Interviewer: What is the target?

Designer: The U6 snRNA-associated Sm-like protein LSm6, from Colletotrichum. Its site includes a strand, a helix and nearby loops.

Interviewer: The target sequence is: MENGNISQGEGKDPSSFLSDIIGNPVTVKLNSGVVYKGELQSVDGYMNIALEKTEEYVNGVKRRAYGDAFVRGNNVMYISADS

The starting minibinder, 65 residues long, is: SRLILKYLRIEQEPSGLWRFEARFRIEGDPEIYDEVVEGLESLQEAFREFLEIAERAVEEWRRQQ

Predicted starting complex, target first:
């Protein structure tokens, strides 16, 4: 049996340049209307997003703070960074 | 060469299609890169396309040095 792995095409993040954007402050708005603001910790090829130092906002009001947060890509309305 | 991100927005449009807008610099390169791509089919595709565009810009800059 061949044990050479085929890359997971569409779900694979192609670039080592991802490391250059890790640590940037980002805003992630979910389809639910919830907004997370945190520092980008990781992104996988399915756009599952890990954040650190994360704050949750609803209607512009901070609801709670997390240390680490995890966001599923299918829940995302937008992602933004502005530095 | 290192990528320096200045702005990124990846969002779903009312049509259901995705777009991104990005502004970035490459360390050592005086040029500011502004890229807008529309009509993408997923968040994953939009992020991948952004990274591919940035990668090509870095490689082109490096090749010219």
């Amino acid at each position: 049996m061949e044990n050479g792995n085929i890359s997971q095409g569409e779900g694979k993040d192609p670039s080592s340049f991802l490391s250059d954007i890790i640590g940037n402050p980002v805003t992630v708005k979910l389809n639910s209307g919830v907004v997370y603001k945190g520092e980008l910790q990781s992104v996988d090829g399915y756009m599952n997003i890990a954040l650190e130092k994360t704050e949750e906002y609803v209607n512009g009001v901070k609801r709670r703070a997390y240390g680490d947060a995890f966001v599923r890509g299918n829940n995302v309305m937008y992602i933004s960074a502005d530095s | 060469s290192r990528l320096i991100l200045k702005y990124l927005r990846i969002e779903q449009e009312p049509s259901g299609l995705w777009r991104f807008e990005a502004r970035f610099r490459i360390e050592g390169d005086p040029e500011i890169y502004d890229e807008v791509v529309e009509g993408l089919e997923s968040l994953q595709e939009a992020f991948r396309e952004f990274l591919e565009i940035a990668e090509r810009a870095v490689e082109e800059w490096r090749r010219q040095q």

How do they meet?

Designer: The binder's first strand pairs with the target from Met77 to Ser83, while its helix faces the target's Phe17, Leu18, Ile21 and Met47. Nothing here has been made or tested; structures and outcomes alike are computed.

Interviewer: In the first round, how does the binder's affinity change with Leu3→Arg + Phe47→Leu + Leu51→Trp + Val58→Met?

Designer: It is predicted to be far lower. Arg3 forms a salt bridge with target Asp20, but the smaller Leu47 loses target Val43 and Met47, Trp51 moves to target residues Lys12 to Pro14, and Met58 leaves target Phe17. The pose shifts, and the starting design stays.

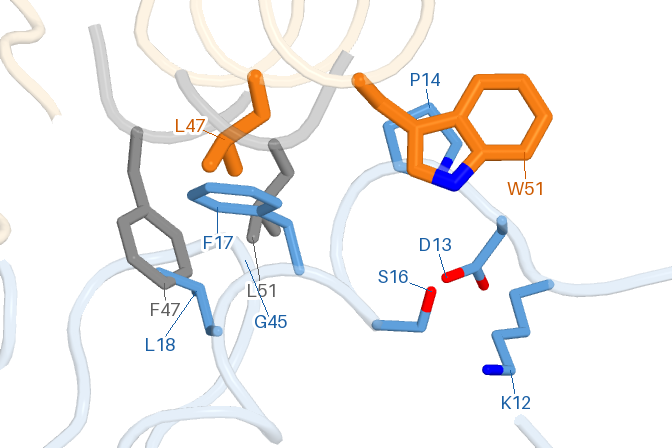
Leu51→Trp + Phe47→Leu near target Lys12, Pro14 and Leu18, with old side chains gray, new ones orange and target residues blue. Only one of the repeated predictions is pictured each time, with dashes for its possible hydrogen bonds; a bond that most other predictions lack is treated as absent in the text.

Interviewer: Would Lys6→Arg + Arg9→His + Ile32→Val + Arg48→Met make the complex more or less stable?

Designer: More stable, by prediction, so this becomes the best design so far. Arg6 and His9 preserve their predecessors' contacts, and Val32 has no steady one. Helix residue Met48 newly packs against target Ile6, a plausible hydrophobic gain, though no substitution can be credited alone.

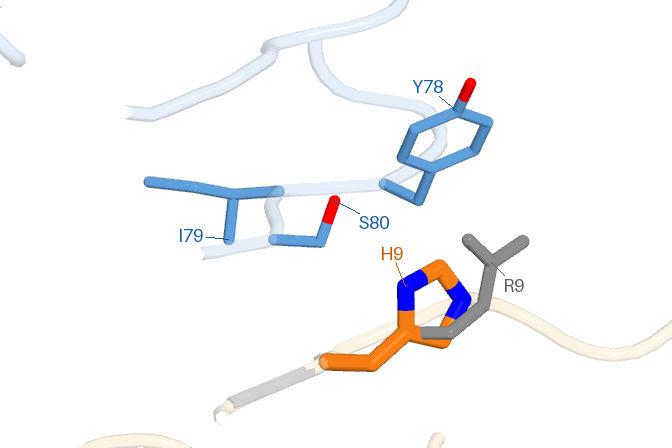
Arg9→His beside target Tyr78, Ile79 and Ser80.

Interviewer: Where does Ile53→Val stand against that design?

Designer: Ahead in predicted binding, and it is kept. Neither side chain at this helix position steadily touches the target. Binder Leu43 replaces Ile10 against target Ile79, but the contacts don't explain the gain.

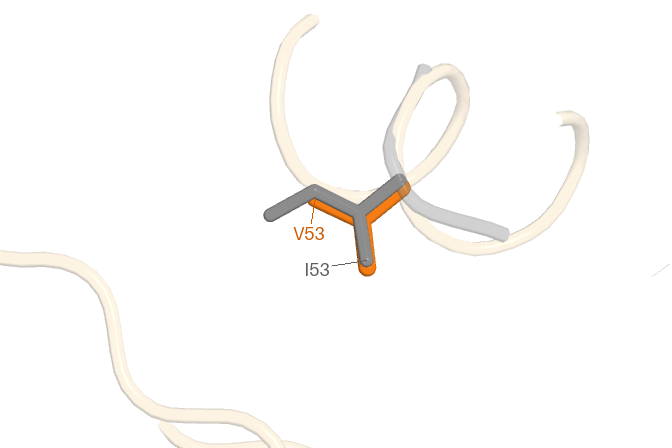
Ile53→Val, with no target residue close enough to draw.

Interviewer: Does Arg6→Pro make a better binder?

Designer: No, a much worse one in the model. Pro6 retains a backbone hydrogen bond with target Ser83 but loses arginine's additional bond there, and binder Phe47 leaves target Val43. Proline's rigid ring and missing amide hydrogen probably suit this strand poorly.

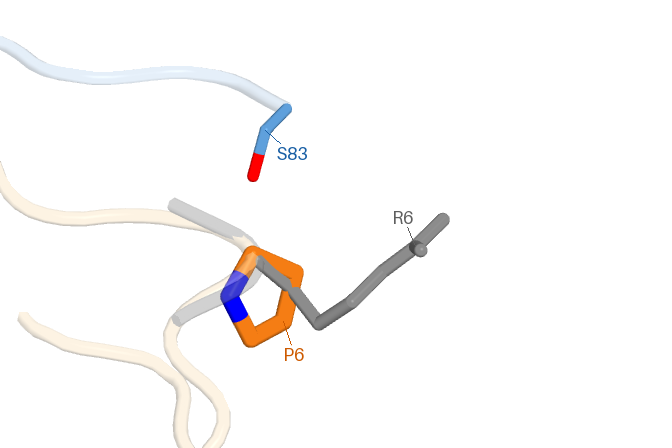
Arg6→Pro beside target Ser83.

Interviewer: Is Gln12→Ala + Val58→Ala worth it?

Designer: Probably, yes: a binding gain is predicted, and both carry forward. Ala12 still pairs with target Met77 through its backbone, and Ala58 still touches target Phe17. Binder Arg2, Ile10 and Ile26 pick up target Asp20, Ile79 and Phe17, respectively, while Leu43 leaves Ile79. Smaller side chains may let the surfaces settle together.

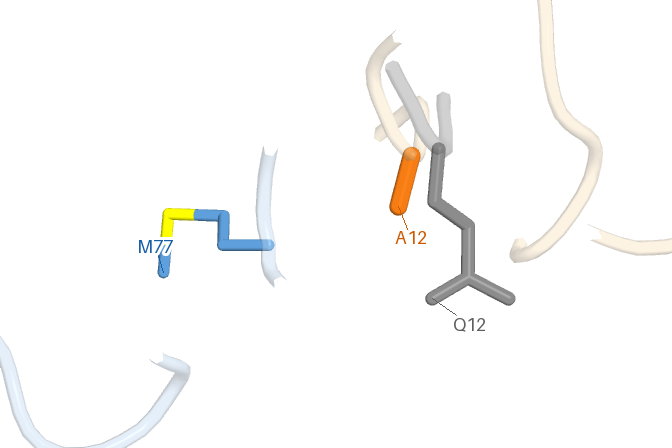
Gln12→Ala beside target Met77.

Interviewer: How would affinity compare with Tyr7→Phe + His9→Pro?

Designer: It is expected to be far lower, with no reliable binding arrangement. Tyr7 lay against target Asp82, while His9 touched target Tyr78 and hydrogen-bonded to Ser80. Proline in the middle of the pairing strand is the likelier culprit, though it isn't isolated.

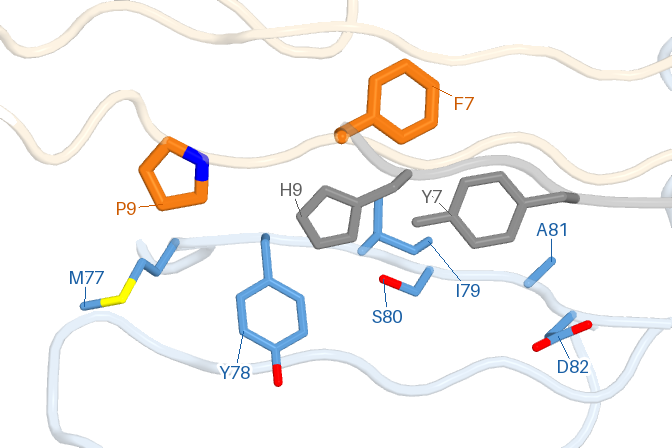
Tyr7→Phe + His9→Pro, overlaid on the earlier pose along target Met77 to Asp82.

Interviewer: What happens to the complex's stability with Leu3→Met + Leu5→Ile + Leu8→Ala + Leu51→Lys?

Designer: The prediction is a steep fall, and the binder cannot be placed confidently. Leu3 and Leu5 covered target Ile21, Leu8 paired with target Ala81, and Leu51 met target Phe17. Trimming the strand's hydrophobic bulk and putting a charge beside that ring could both hurt.

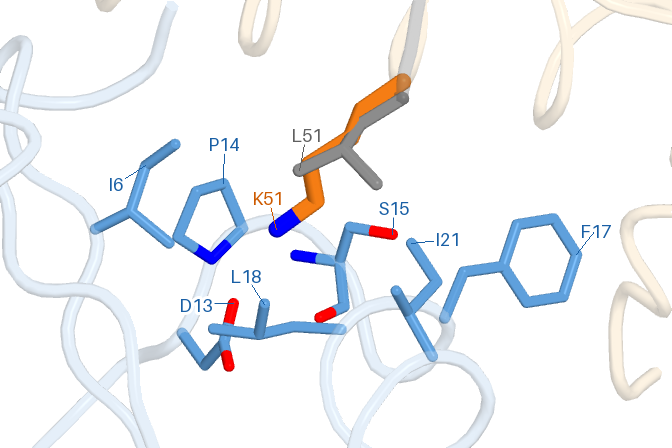
Leu51→Lys, overlaid on the earlier pose near target Phe17, Leu18 and Ile21.

Interviewer: Where does Phe47→Ser stand?

Designer: Far behind in predicted binding. The phenyl ring spanned target Leu18, Ile21 and Met47; serine touches only target Phe17, and the pose moves. A small polar group apparently cannot fill this hydrophobic patch.

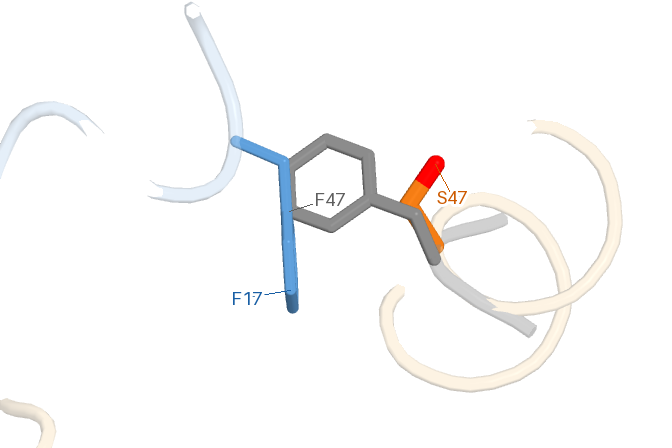
Phe47→Ser near target Phe17, with the old binder laid onto the new pose.

Interviewer: Does Leu5→Ala + Leu8→Arg + Phe47→Tyr + Leu51→Ile improve the binder?

Designer: No, it is modelled as much worse, without a trustworthy pose. Alanine has less reach toward target Ile21, arginine adds charge to the pairing strand, and tyrosine brings a hydroxyl to the hydrophobic patch. Any of these, or Ile51's branching beside target Phe17, might be responsible.

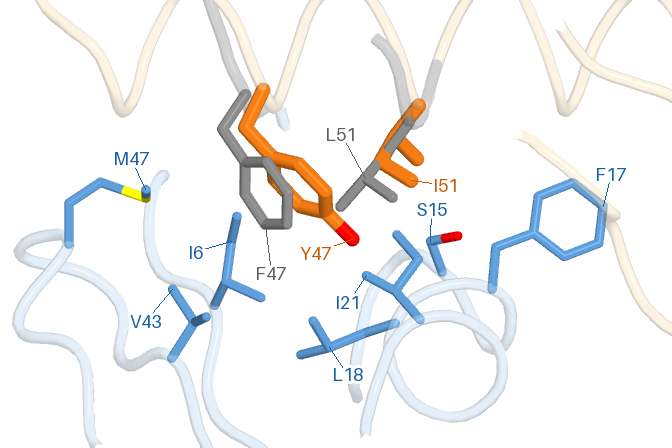
Phe47→Tyr + Leu51→Ile, overlaid on the earlier pose near target Phe17, Leu18 and Met47.

Interviewer: Is Arg2→Ile + Leu51→Asn worthwhile?

Designer: Probably not; predicted binding drops sharply. Ile2 only grazes target Asp20, where arginine's charge was a natural match. Asn51 still touches target Phe17 and adds a hydrogen bond to its backbone, but binder Leu3 and Phe50 lose target Ile21. The new bond seems a poor trade for hydrophobic packing.

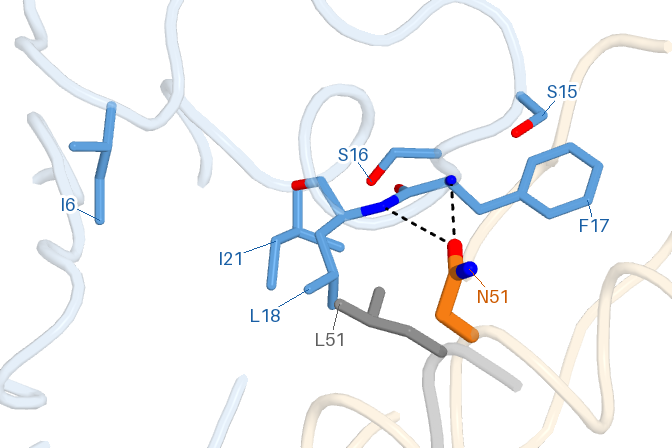
Leu51→Asn near target Phe17, Leu18 and Ile21.

Interviewer: What about affinity with Leu3→Trp + Tyr7→Phe?

Designer: Far lower, as computed. Trp3 keeps target Phe17 but loses Asp20 and Ile21, while Phe7 hardly reaches target Asp82. The binder repositions, perhaps because tryptophan is too bulky, though the lost hydroxyl could also matter.

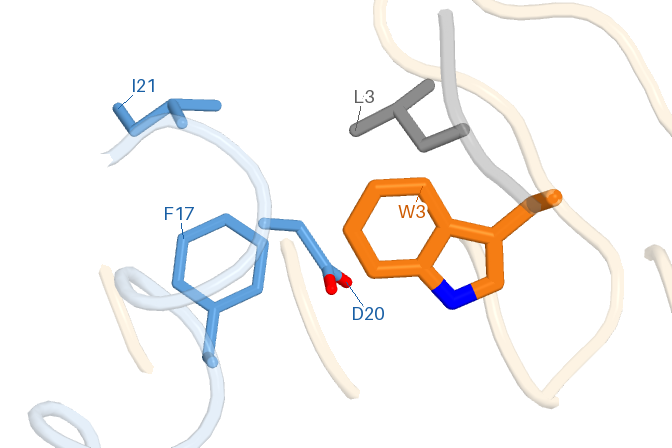
Leu3→Trp beside target Phe17, Asp20 and Ile21.

Interviewer: Is the complex more or less stable with Ser1→Ala + Gln44→Leu?

Designer: Much less stable in the prediction. Ser1 only brushed the target, and Ala1 has no lasting contact. Gln44 touched target Met47 and hydrogen-bonded to the backbone of target Gly45. Leucine's side chain cannot make that bond and meets target Pro14 in a shifted pose, suggesting glutamine helps position the helix.

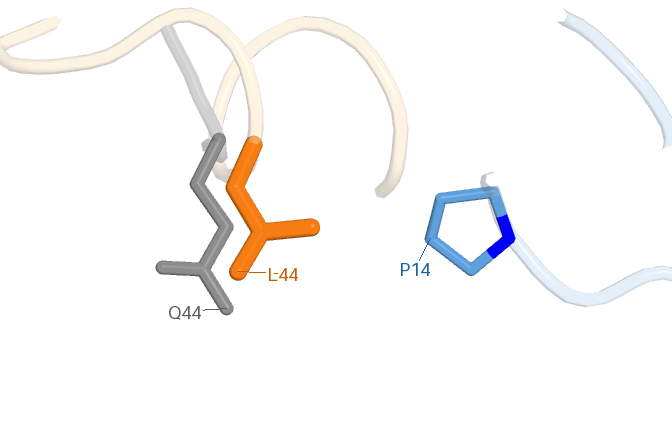
Gln44→Leu near target Pro14, with the old binder laid onto the new pose.

Interviewer: Where does Leu8→Gln + Leu43→Glu + Phe47→Tyr + Ala54→Pro stand?

Designer: Far behind for predicted binding, with its placement uncertain. Glu43 puts charge where leucine met target Met47, Gly73 and Val76. Gln8 and Tyr47 add polarity, and Pro54 may kink the helix beside target Phe17. Their effects can't be separated.

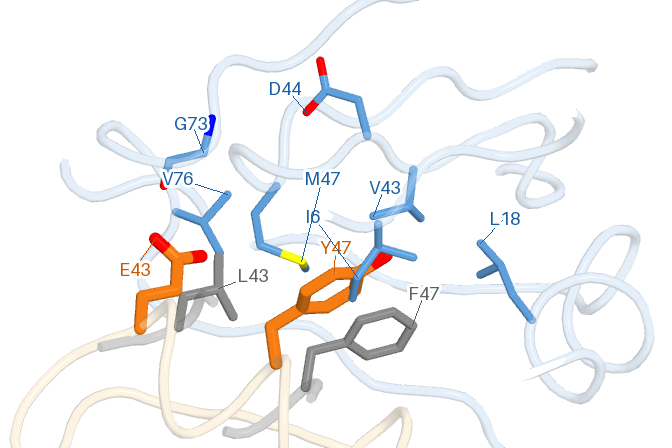
Phe47→Tyr + Leu43→Glu, overlaid on the earlier pose near target Leu18, Met47 and Val76.

Interviewer: Does Leu5→Arg + Arg6→Lys + Ala12→Leu + Ile26→Met give a better binder?

Designer: No, a worse one is predicted. Lys6 adds hydrogen bonds to target Asp20 and Ser83, and Leu12 maintains the strand pairing. But Arg5 loses target Ile21 and Met26 loses target Phe17, which probably outweighs those bonds.

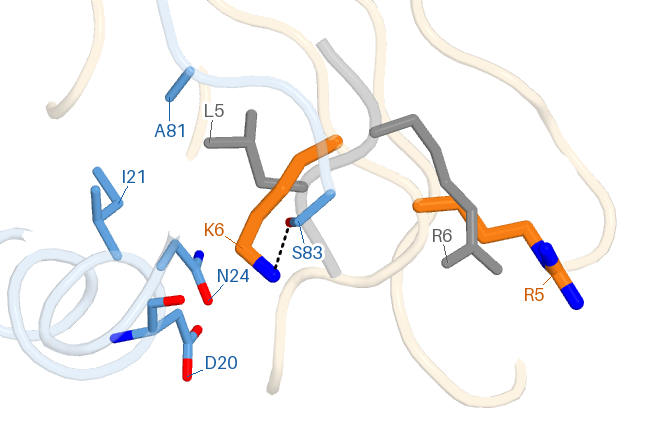
Arg6→Lys + Leu5→Arg near target Asp20, Ile21 and Ser83.

Interviewer: Is Leu43→Ile worth having?

Designer: Not for binding; essentially no change is expected, so leucine stays. Isoleucine loses target Gly73 but retains Met47 and Val76, suggesting either hydrophobic shape serves.

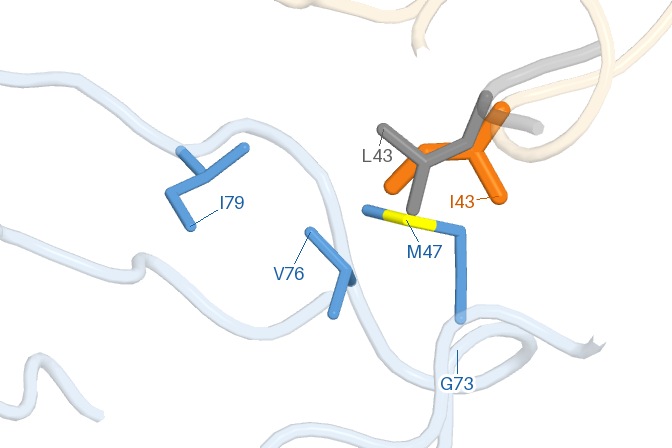
Leu43→Ile beside target Met47, Gly73 and Val76.

Interviewer: How does affinity compare with Leu5→Gly + Leu8→Met + Ile26→Asn + Glu55→Tyr?

Designer: It is predicted to be far lower. Met8 preserves pairing with target Ala81, and Tyr55 adds target Lys12 while keeping Phe17. However, Gly5 loses target Ile21 and Asn26 loses target Phe17, probably weakening the hydrophobic cover. Glycine may also loosen the strand.

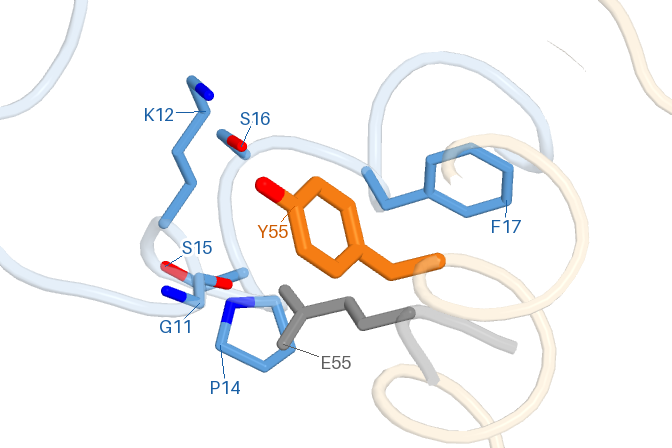
Glu55→Tyr near target Lys12 and Phe17.

Interviewer: Which design is best overall?

Designer: The one from round five, carrying Lys6→Arg + Arg9→His + Gln12→Ala + Ile32→Val + Arg48→Met + Ile53→Val + Val58→Ala. Its modelled interface is confident, and its predicted binding far exceeds the start's.

Its sequence is: SRLILRYLHIEAEPSGLWRFEARFRIEGDPEVYDEVVEGLESLQEAFMEFLEVAERAAEEWRRQQ

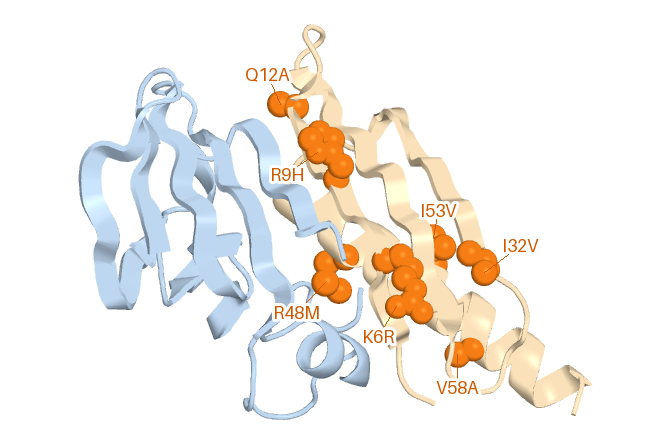
The final complex, with the target pale blue, the binder pale orange and side chains that differ from the start as orange spheres.

Interviewer: What does this target want from a binder?

Designer: The predictions favor a regular strand, with binder positions 6, 8, 10 and 12 pairing through their backbones along target Met77 to Ser83. Beside it, they favor hydrophobic cover for the target's Phe17, Leu18, Ile21 and Met47: phenylalanine at binder position 47, leucine at 3, 5 and 51, isoleucine at 26, and leucine or isoleucine at 43. Polar Gln44 appears useful against the target's loop, and alanine suffices at 12 and 58.

They disfavor proline in the pairing strand, a small polar residue at 47, and trading hydrophobic packing for extra hydrogen bonds or salt bridges. The preferences at 3, 5, 26, 44 and 51 are less certain, since those positions only change alongside others.